Researcher: The binder covers a surface of exposed strands and neighbouring loops on a DUF4189 domain-containing protein from Burkholderiaceae. It is a 64-residue minibinder.

Target: MKWLAFLGTMIFAQAAFAQCAPGIPSAGNSGCIPPDRSNSPYYQGGQQTAPPPAVWADRWGAVVVDGKTGQAGLVTGRASRQDAIDAATHDCEKFGSAHCKLQLAYHNQCVAIGWGQDRFNTSSAPSLQEAESDAMNGCNRIATGCKIAYSACSFAERVR

Starting binder: MKITSNTRVSGKGGEISRYYSEDGLVVYEFDIKGETFTLSVDEDDEEAQELADEFFEKIPELLQ

The two are predicted to dock like this:
Amino acid sequence: MKWLAFLGTMIFAQAAFAQCAPGIPSAGNSGCIPPDRSNSPYYQGGQQTAPPPAVWADRWGAVVVDGKTGQAGLVTGRASRQDAIDAATHDCEKFGSAHCKLQLAYHNQCVAIGWGQDRFNTSSAPSLQEAESDAMNGCNRIATGCKIAYSACSFAERVR
Amino acid sequence: MKITSNTRVSGKGGEISRYYSEDGLVVYEFDIKGETFTLSVDEDDEEAQELADEFFEKIPELLQ
């Protein structure tokens, strides 16, 4: 016999009313049959295919800093590496800084900036905690008064 | 004042770093799966820096 298809599909509960799709109004309609029953006109049994695999897109971030003014340009979530660089550079330049320089472009990582007396470290790592620790350690080797001036992550996004 | 910077990328297979020195050098350090490599280029040599930066930017893909 085919089926085994009958295994979980027959429910002998005699509902006197309403076999309606979820979210479909059934007020006053005693013949409405929910879509999860095999005798419903909305039943979609036999369409037991695996869903398509999720599609992920890389999302890029960038850190651009003007070393003469301390102005920074900072972005995450950009569609490509070059787009992230361009956006971060524009962000750095928006107040007239003339010496904006790319420090790092990254994806699937987190970034942190440790900023101290006239010196800074930009670090990326797989986790935010690692990025912040690396940035502080790197800053402390070259400066005093270090603190985290920025941290963020730019992980892939599901696009389907 | 001159702001001196450094950059570090850490991953599963190692870490890489880039320093901008006060002596006009850009120093690249690579520690990949226990092997180390260091490259220094003059800050004024834009062609050498472009090549070194291109390499520096591709290495994180190899550390996955």
């Amino acid at each position: 016999m085919k089926w085994l298809a009958f295994l979980g599909t027959m429910i002998f509960a005699q509902a006197a009313f309403a076999q309606c799709a979820p979210g479909i109004p059934s007020a006053g309609n005693s013949g409405c049959i929910p879509p999860d029953r095999s005798n419903s006109p909305y039943y979609q049994g036999g369409q037991q295919t695996a869903p398509p695999p999720a599609v992920w897109a890389d999302r890029w971030g960038a850190v651009v800093v003007d070393g003469k003014t301390g102005q920074a340009g900072l972005v995450t979530g950009r569609a490509s590496r070059q787009d992230a660089i361009d956006a971060a550079t524009h962000d750095c330049e928006k107040f007239g800084s003339a010496h904006c320089k790319l420090q790092l472009a990254y994806h699937n990582q987190c970034v942190a900036i440790g900023w101290g007396q006239d010196r800074f470290n930009t670090s990326s790592a797989p986790s935010l905690q690692e990025a912040e620790s690396d940035a502080m350690n790197g800053c402390n080797r070259i400066a005093t008064g270090c603190k985290i001036a920025y941290s963020a992550c730019s992980f892939a996004e599901r696009v389907r | 004042m001159k702001i001196t910077s450094n950059t570090r990328v850490s991953g599963k297979g190692g870490e890489i770093s880039r320093y901008y020195s006060e002596d006009g050098l850009v120093v690249y350090e690579f520690d990949i799966k226990g092997e180390t490599f260091t490259l220094s280029v003059d800050e004024d040599d834009e062609e050498a820096q472009e090549l070194a930066d291109e390499f520096f930017e591709k290495i994180p893909e190899l550390l996955q």

How do they meet?

Modeller: All structures and binding effects here are predicted by computation, not measured in a laboratory. The binder's first strand pairs backbone to backbone with target F120, T122 and S124, while its helix reaches target R81 and H107.

Researcher: The first step changes the binder with S10Y/Y20F/E61K. What happens?

Modeller: It scores below the start, which remains the current lead. Binder S10 hydrogen-bonds to target D134, E61 to target H107, and Y20 grazes target K101. Tyrosine may be too bulky at position 10, but the variant has no reliable placement to confirm that.

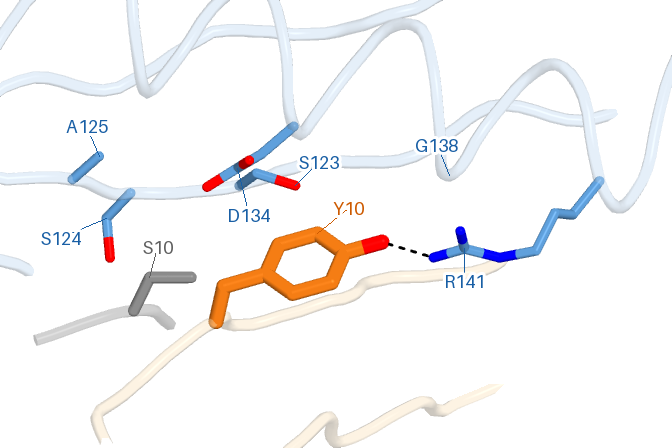
S10Y near target S124, A125 and D134, with the old side chain gray, the new one orange and target residues blue. Throughout, dashed lines are the polar contacts of just the one model drawn; some don't hold up in repeat predictions, and the text doesn't count them.

Researcher: What about M1K/S5G/S10T?

Modeller: Computed binding goes up sharply, making this the current lead. Lysine gives the previously unengaged position 1 a salt bridge to target D118. G5 gives up serine's hydrogen bond to target Q103, and T10 keeps the backbone bonds but loses the one to target D134. Binder I3 also gains contact with target W115. No single change can take the credit.

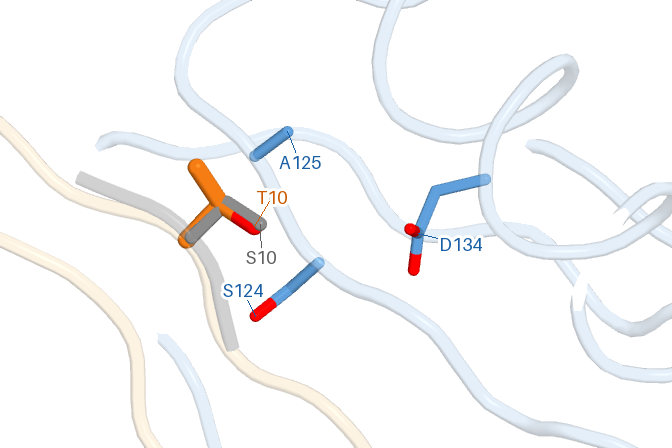
S10T beside target S124, A125 and D134.

Researcher: And I3L/T10V/Q49E on that design?

Modeller: The result scores far below the current lead, with no dependable pose. In the lead, binder I3 nestles against target G67, W115 and F120, T10 pairs with target S124, and Q49 only brushes target K101. Leucine's different branching may fit poorly, though the other changes could be responsible.

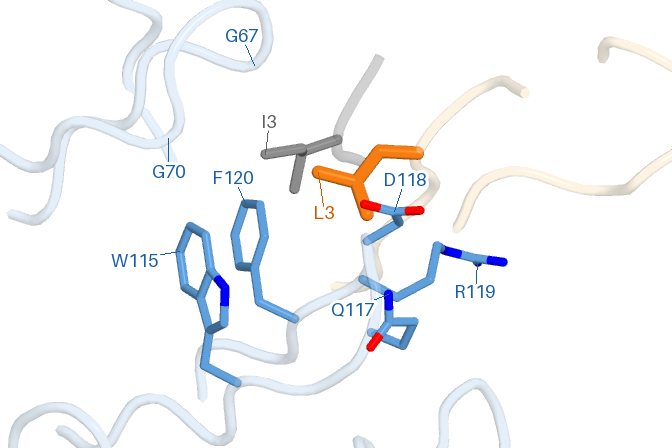
I3L, laid onto the earlier pose, among target G67, W115 and F120.

Researcher: How does K2N/Q49E fare?

Modeller: This is expected to be a much weaker binder, and its placement is uncertain. Binder K2 only skims target G67 and D118, and Q49 is equally peripheral, so their contacts don't explain the drop.

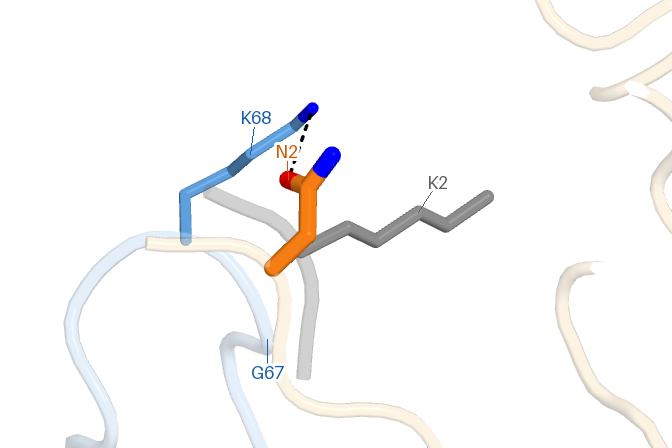
K2N near target G67 and K68.

Researcher: Suppose the step is K2Q/R8K/E57R.

Modeller: The modelled interaction gets much weaker. Binder Q2 rests on target G67, but K8 lacks arginine's salt bridge to target D134. In the helix, R57 replaces a salt bridge to target R81 with two positive charges side by side. Both electrostatic effects plausibly hurt.

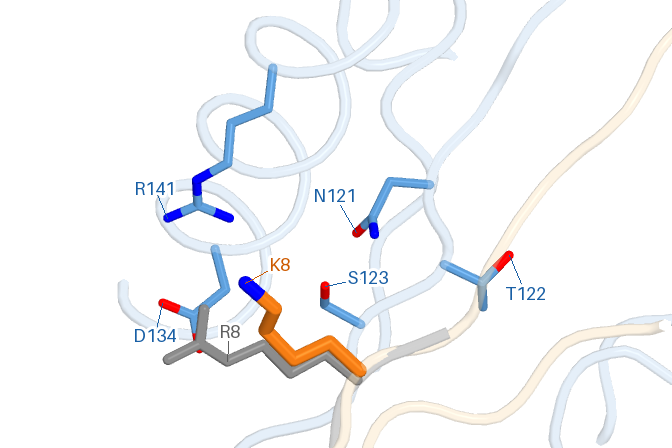
R8K near target T122, D134 and R141.

Researcher: What comes of I3N/R8Y/E57K?

Modeller: Computed binding falls steeply, and no trustworthy pose emerges. The binder trades its hydrophobic I3 for a polar residue and loses the charges that pair with target D134 and R81. Any of these could contribute.

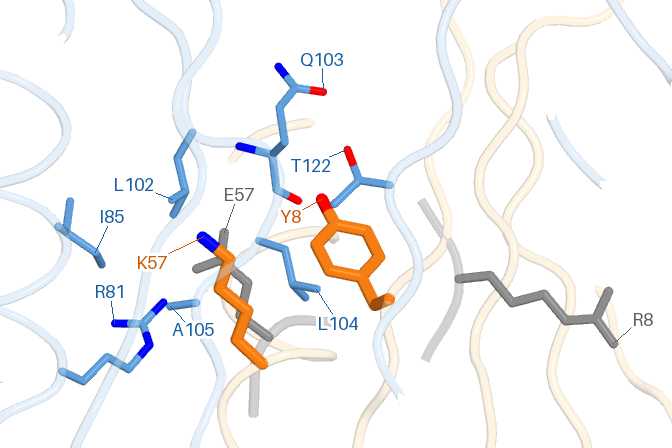
R8Y and E57K, laid onto the earlier pose, with target R81, L104 and T122.

Researcher: And I3L/E61M?

Modeller: It scores far below the current lead, without a settled pose. Binder E61 makes only glancing contact with target W60 and H107, whereas I3 is closely packed. Both steps containing I3L lose, which suggests isoleucine's shape matters, although neither isolates it.

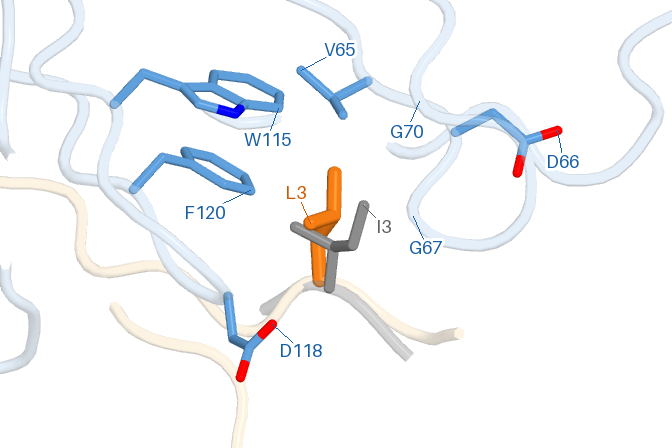
I3L near target G67, W115 and F120.

Researcher: What does K1M/T7V do?

Modeller: The modelled interaction gets weaker. Restoring methionine removes the salt bridge to target D118. Binder V7 still lies against target L104, but lacks threonine's hydroxyl and its bond to the backbone of target Q103. Either polar loss could matter.

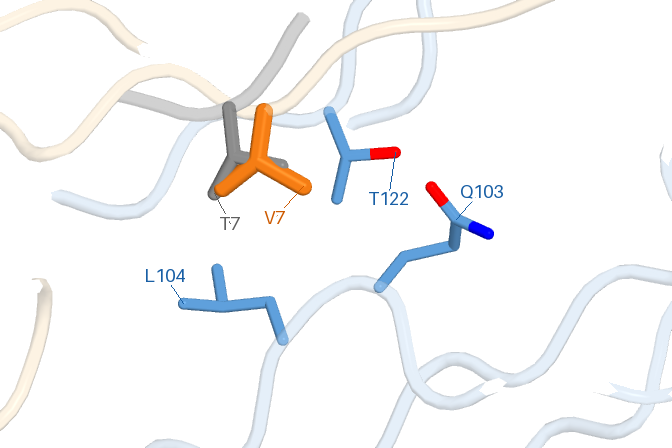
T7V beside target Q103, L104 and T122.

Researcher: How about K2N/L63I?

Modeller: This is expected to be a much stronger binder, and it becomes the current lead. Binder N2 barely reaches the target, and position 63 has no lasting contact before or after. The pose shifts: binder E15 gains a salt bridge to target R141 and R8 leans on that arginine, while K1 loses its bridge to target D118. The changed residues' own contacts don't explain the gain. K2N loses alongside Q49E, so its company evidently matters.

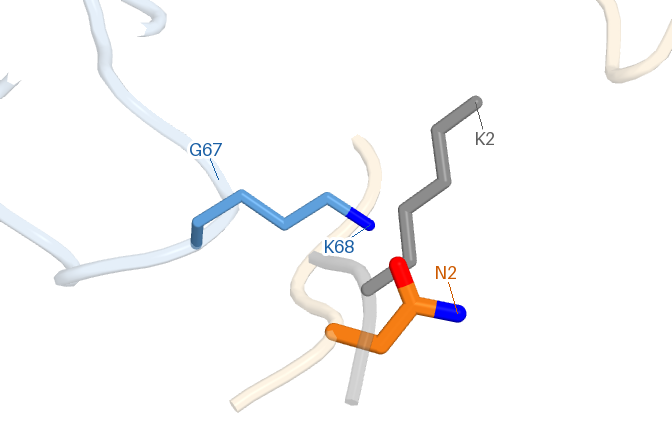
K2N beside target G67 and K68.

Researcher: From there, what about E54D/E57D?

Modeller: Computed binding goes down a long way. Both binder glutamates form salt bridges with target R81, and neither aspartate keeps steady contact. The charge is unchanged, so the shorter side chains probably cannot reach.

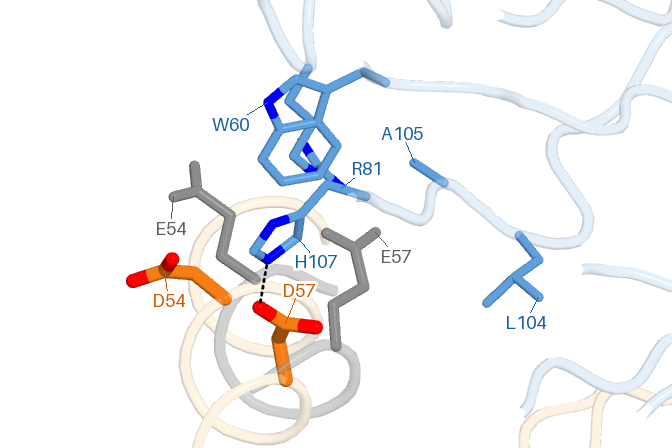
E54D and E57D near target W60, R81 and A105.

Researcher: And E15N/E43L?

Modeller: That scores far below the current lead. Binder E15 pairs with target R141 and E43 with target K101, and the neutral replacements forfeit both salt bridges. The first strand gains hydrogen bonds to target S124 and D134, apparently too little to compensate.

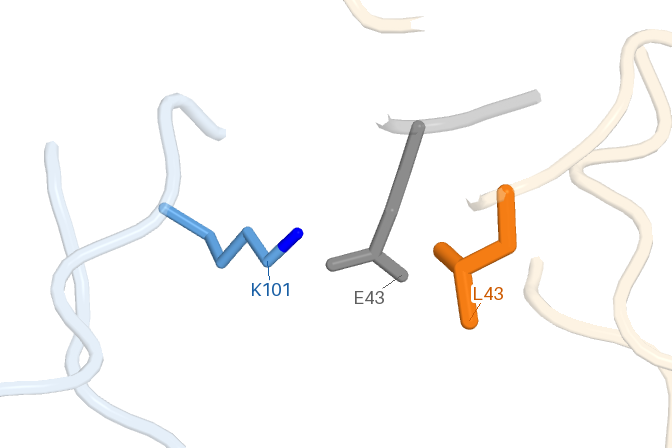
E43L beside target K101.

Researcher: What happens with N2K/G5V?

Modeller: The modelled interaction gets far weaker. Binder K2 makes no stable contact, while V5 packs against target F120, which glycine hardly meets. However, the pose moves, and binder I3 loses its hold on target G67 and W115. Valine may displace the strand, though reversing K2N could also contribute.

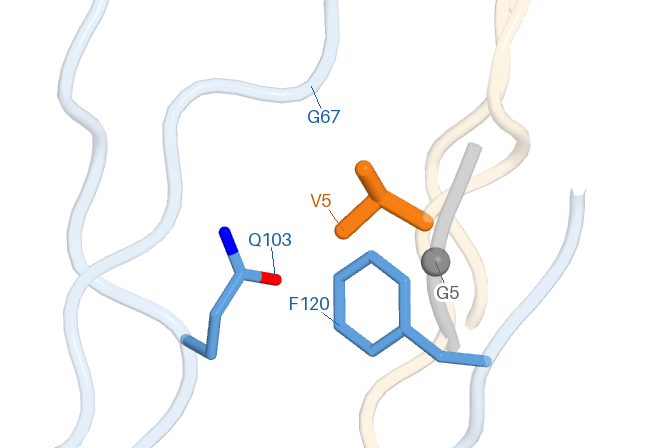
G5V near target G67, Q103 and F120.

Researcher: What of G5N/R8I?

Modeller: A much weaker binder is expected, with no reliable pose. Asparagine adds bulk where binder G5 sits by target Q103 and F120, and isoleucine removes the long side chain lying along target R141. Crowding and lost packing are both possible.

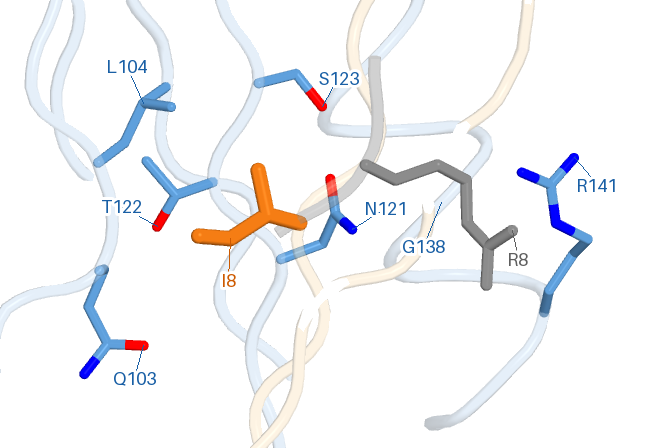
R8I near target T122, S123 and R141.

Researcher: How does T4H/N6K/E15Q turn out?

Modeller: Computed binding drops heavily, and the placement is unresolved. Binder T4 and N6 pair with the target strand around F120, and N6 also hydrogen-bonds to target N121. Larger side chains may disturb that pairing, while Q15 removes the charge facing target R141.

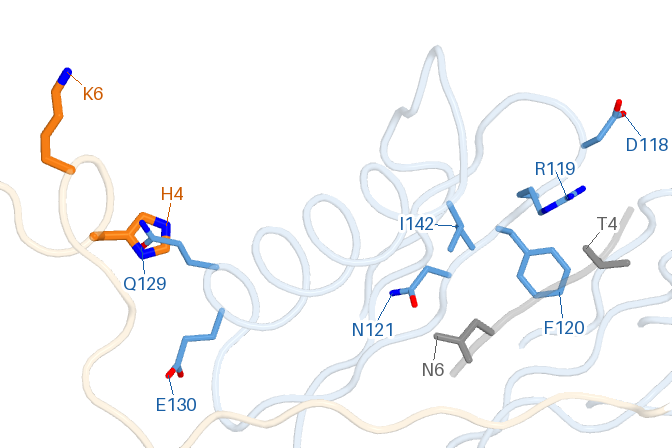
T4H and N6K, laid onto the earlier pose, near target R119, F120 and N121.

Researcher: And K1R/D53P?

Modeller: It scores well below the current lead and has no convincing pose. Binder K1 bonds to the backbone of target T69, and D53 lightly brushes target R81 and L102. Proline lacks the amide hydrogen a helix needs, so distortion is plausible, but arginine's part is unknown.

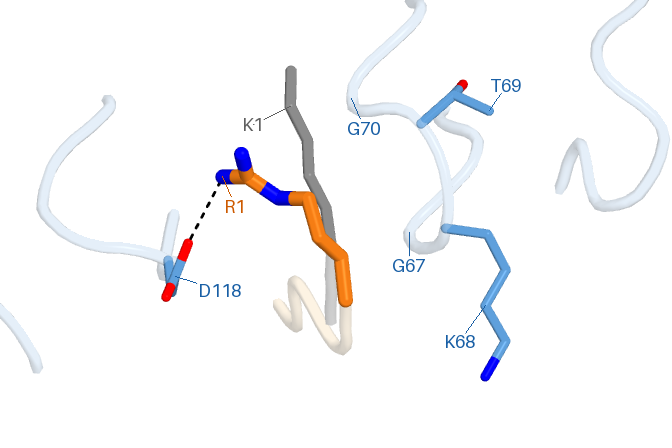
K1R near target G67, T69 and D118.

Researcher: What about E57Q/P60A?

Modeller: The modelled interaction gets stronger, giving a new current lead. Binder Q57 gives up glutamate's salt bridge to target R81, instead lying on target L102 and L104 and hydrogen-bonding to the backbone of target Q103. A60 just reaches target L104, and removing proline may steady the helix. Binder R8 also regains its bridge to target D134. The two changes' effects cannot be separated.

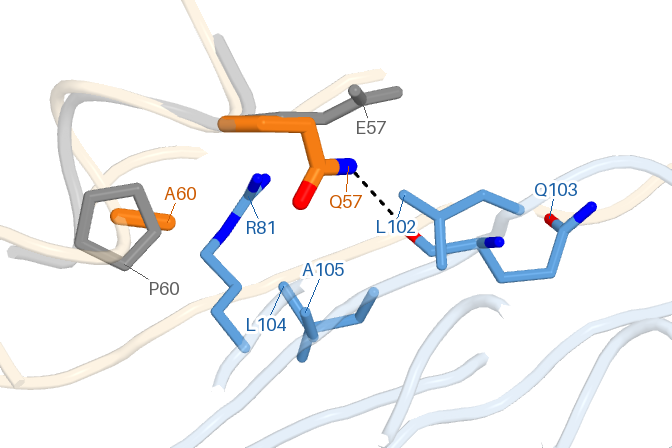
E57Q and P60A, with the old binder laid onto the new pose, near target R81, Q103 and L104.

Researcher: Which design is best overall?

Modeller: That one, carrying M1K/K2N/S5G/S10T/E57Q/P60A/L63I. It scores far above the start, with a confidently predicted interface.

Final binder: KNITGNTRVTGKGGEISRYYSEDGLVVYEFDIKGETFTLSVDEDDEEAQELADEFFQKIAELIQ

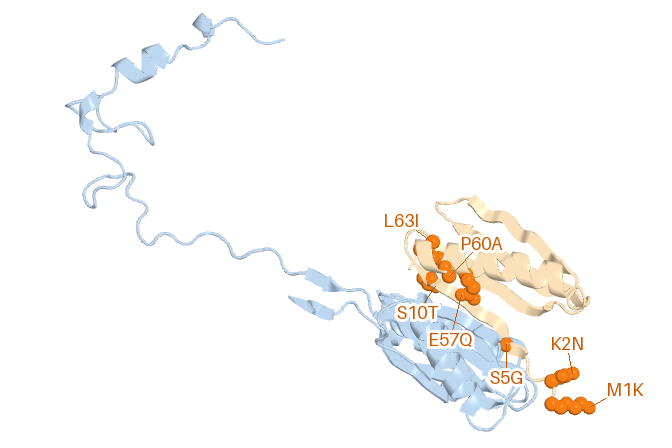
The final complex, with the target pale blue, the binder pale orange and side chains differing from the start as orange spheres.

Researcher: So what does this target want from a binder?

Modeller: The predictions favor a strand whose positions 4, 6, 8 and 10 pair with the target backbone from D118 to S124. Along the binder, they favor isoleucine at 3 against target W115 and F120, little bulk at 5, threonine and valine at 7 and 9 against target L104, and arginine at 8 with a small hydroxyl residue at 10 near target D134. In the helix, D53 meets target K101, and glutamine at 57 combines packing with a backbone hydrogen bond, while E61 and the trailing Q64 engage target H107.

They disfavor positive charge facing target R81, shortening the helix's glutamates, neutralizing binder E15 and E43, and proline at 53. Since every step combines changes, these preferences remain inferences.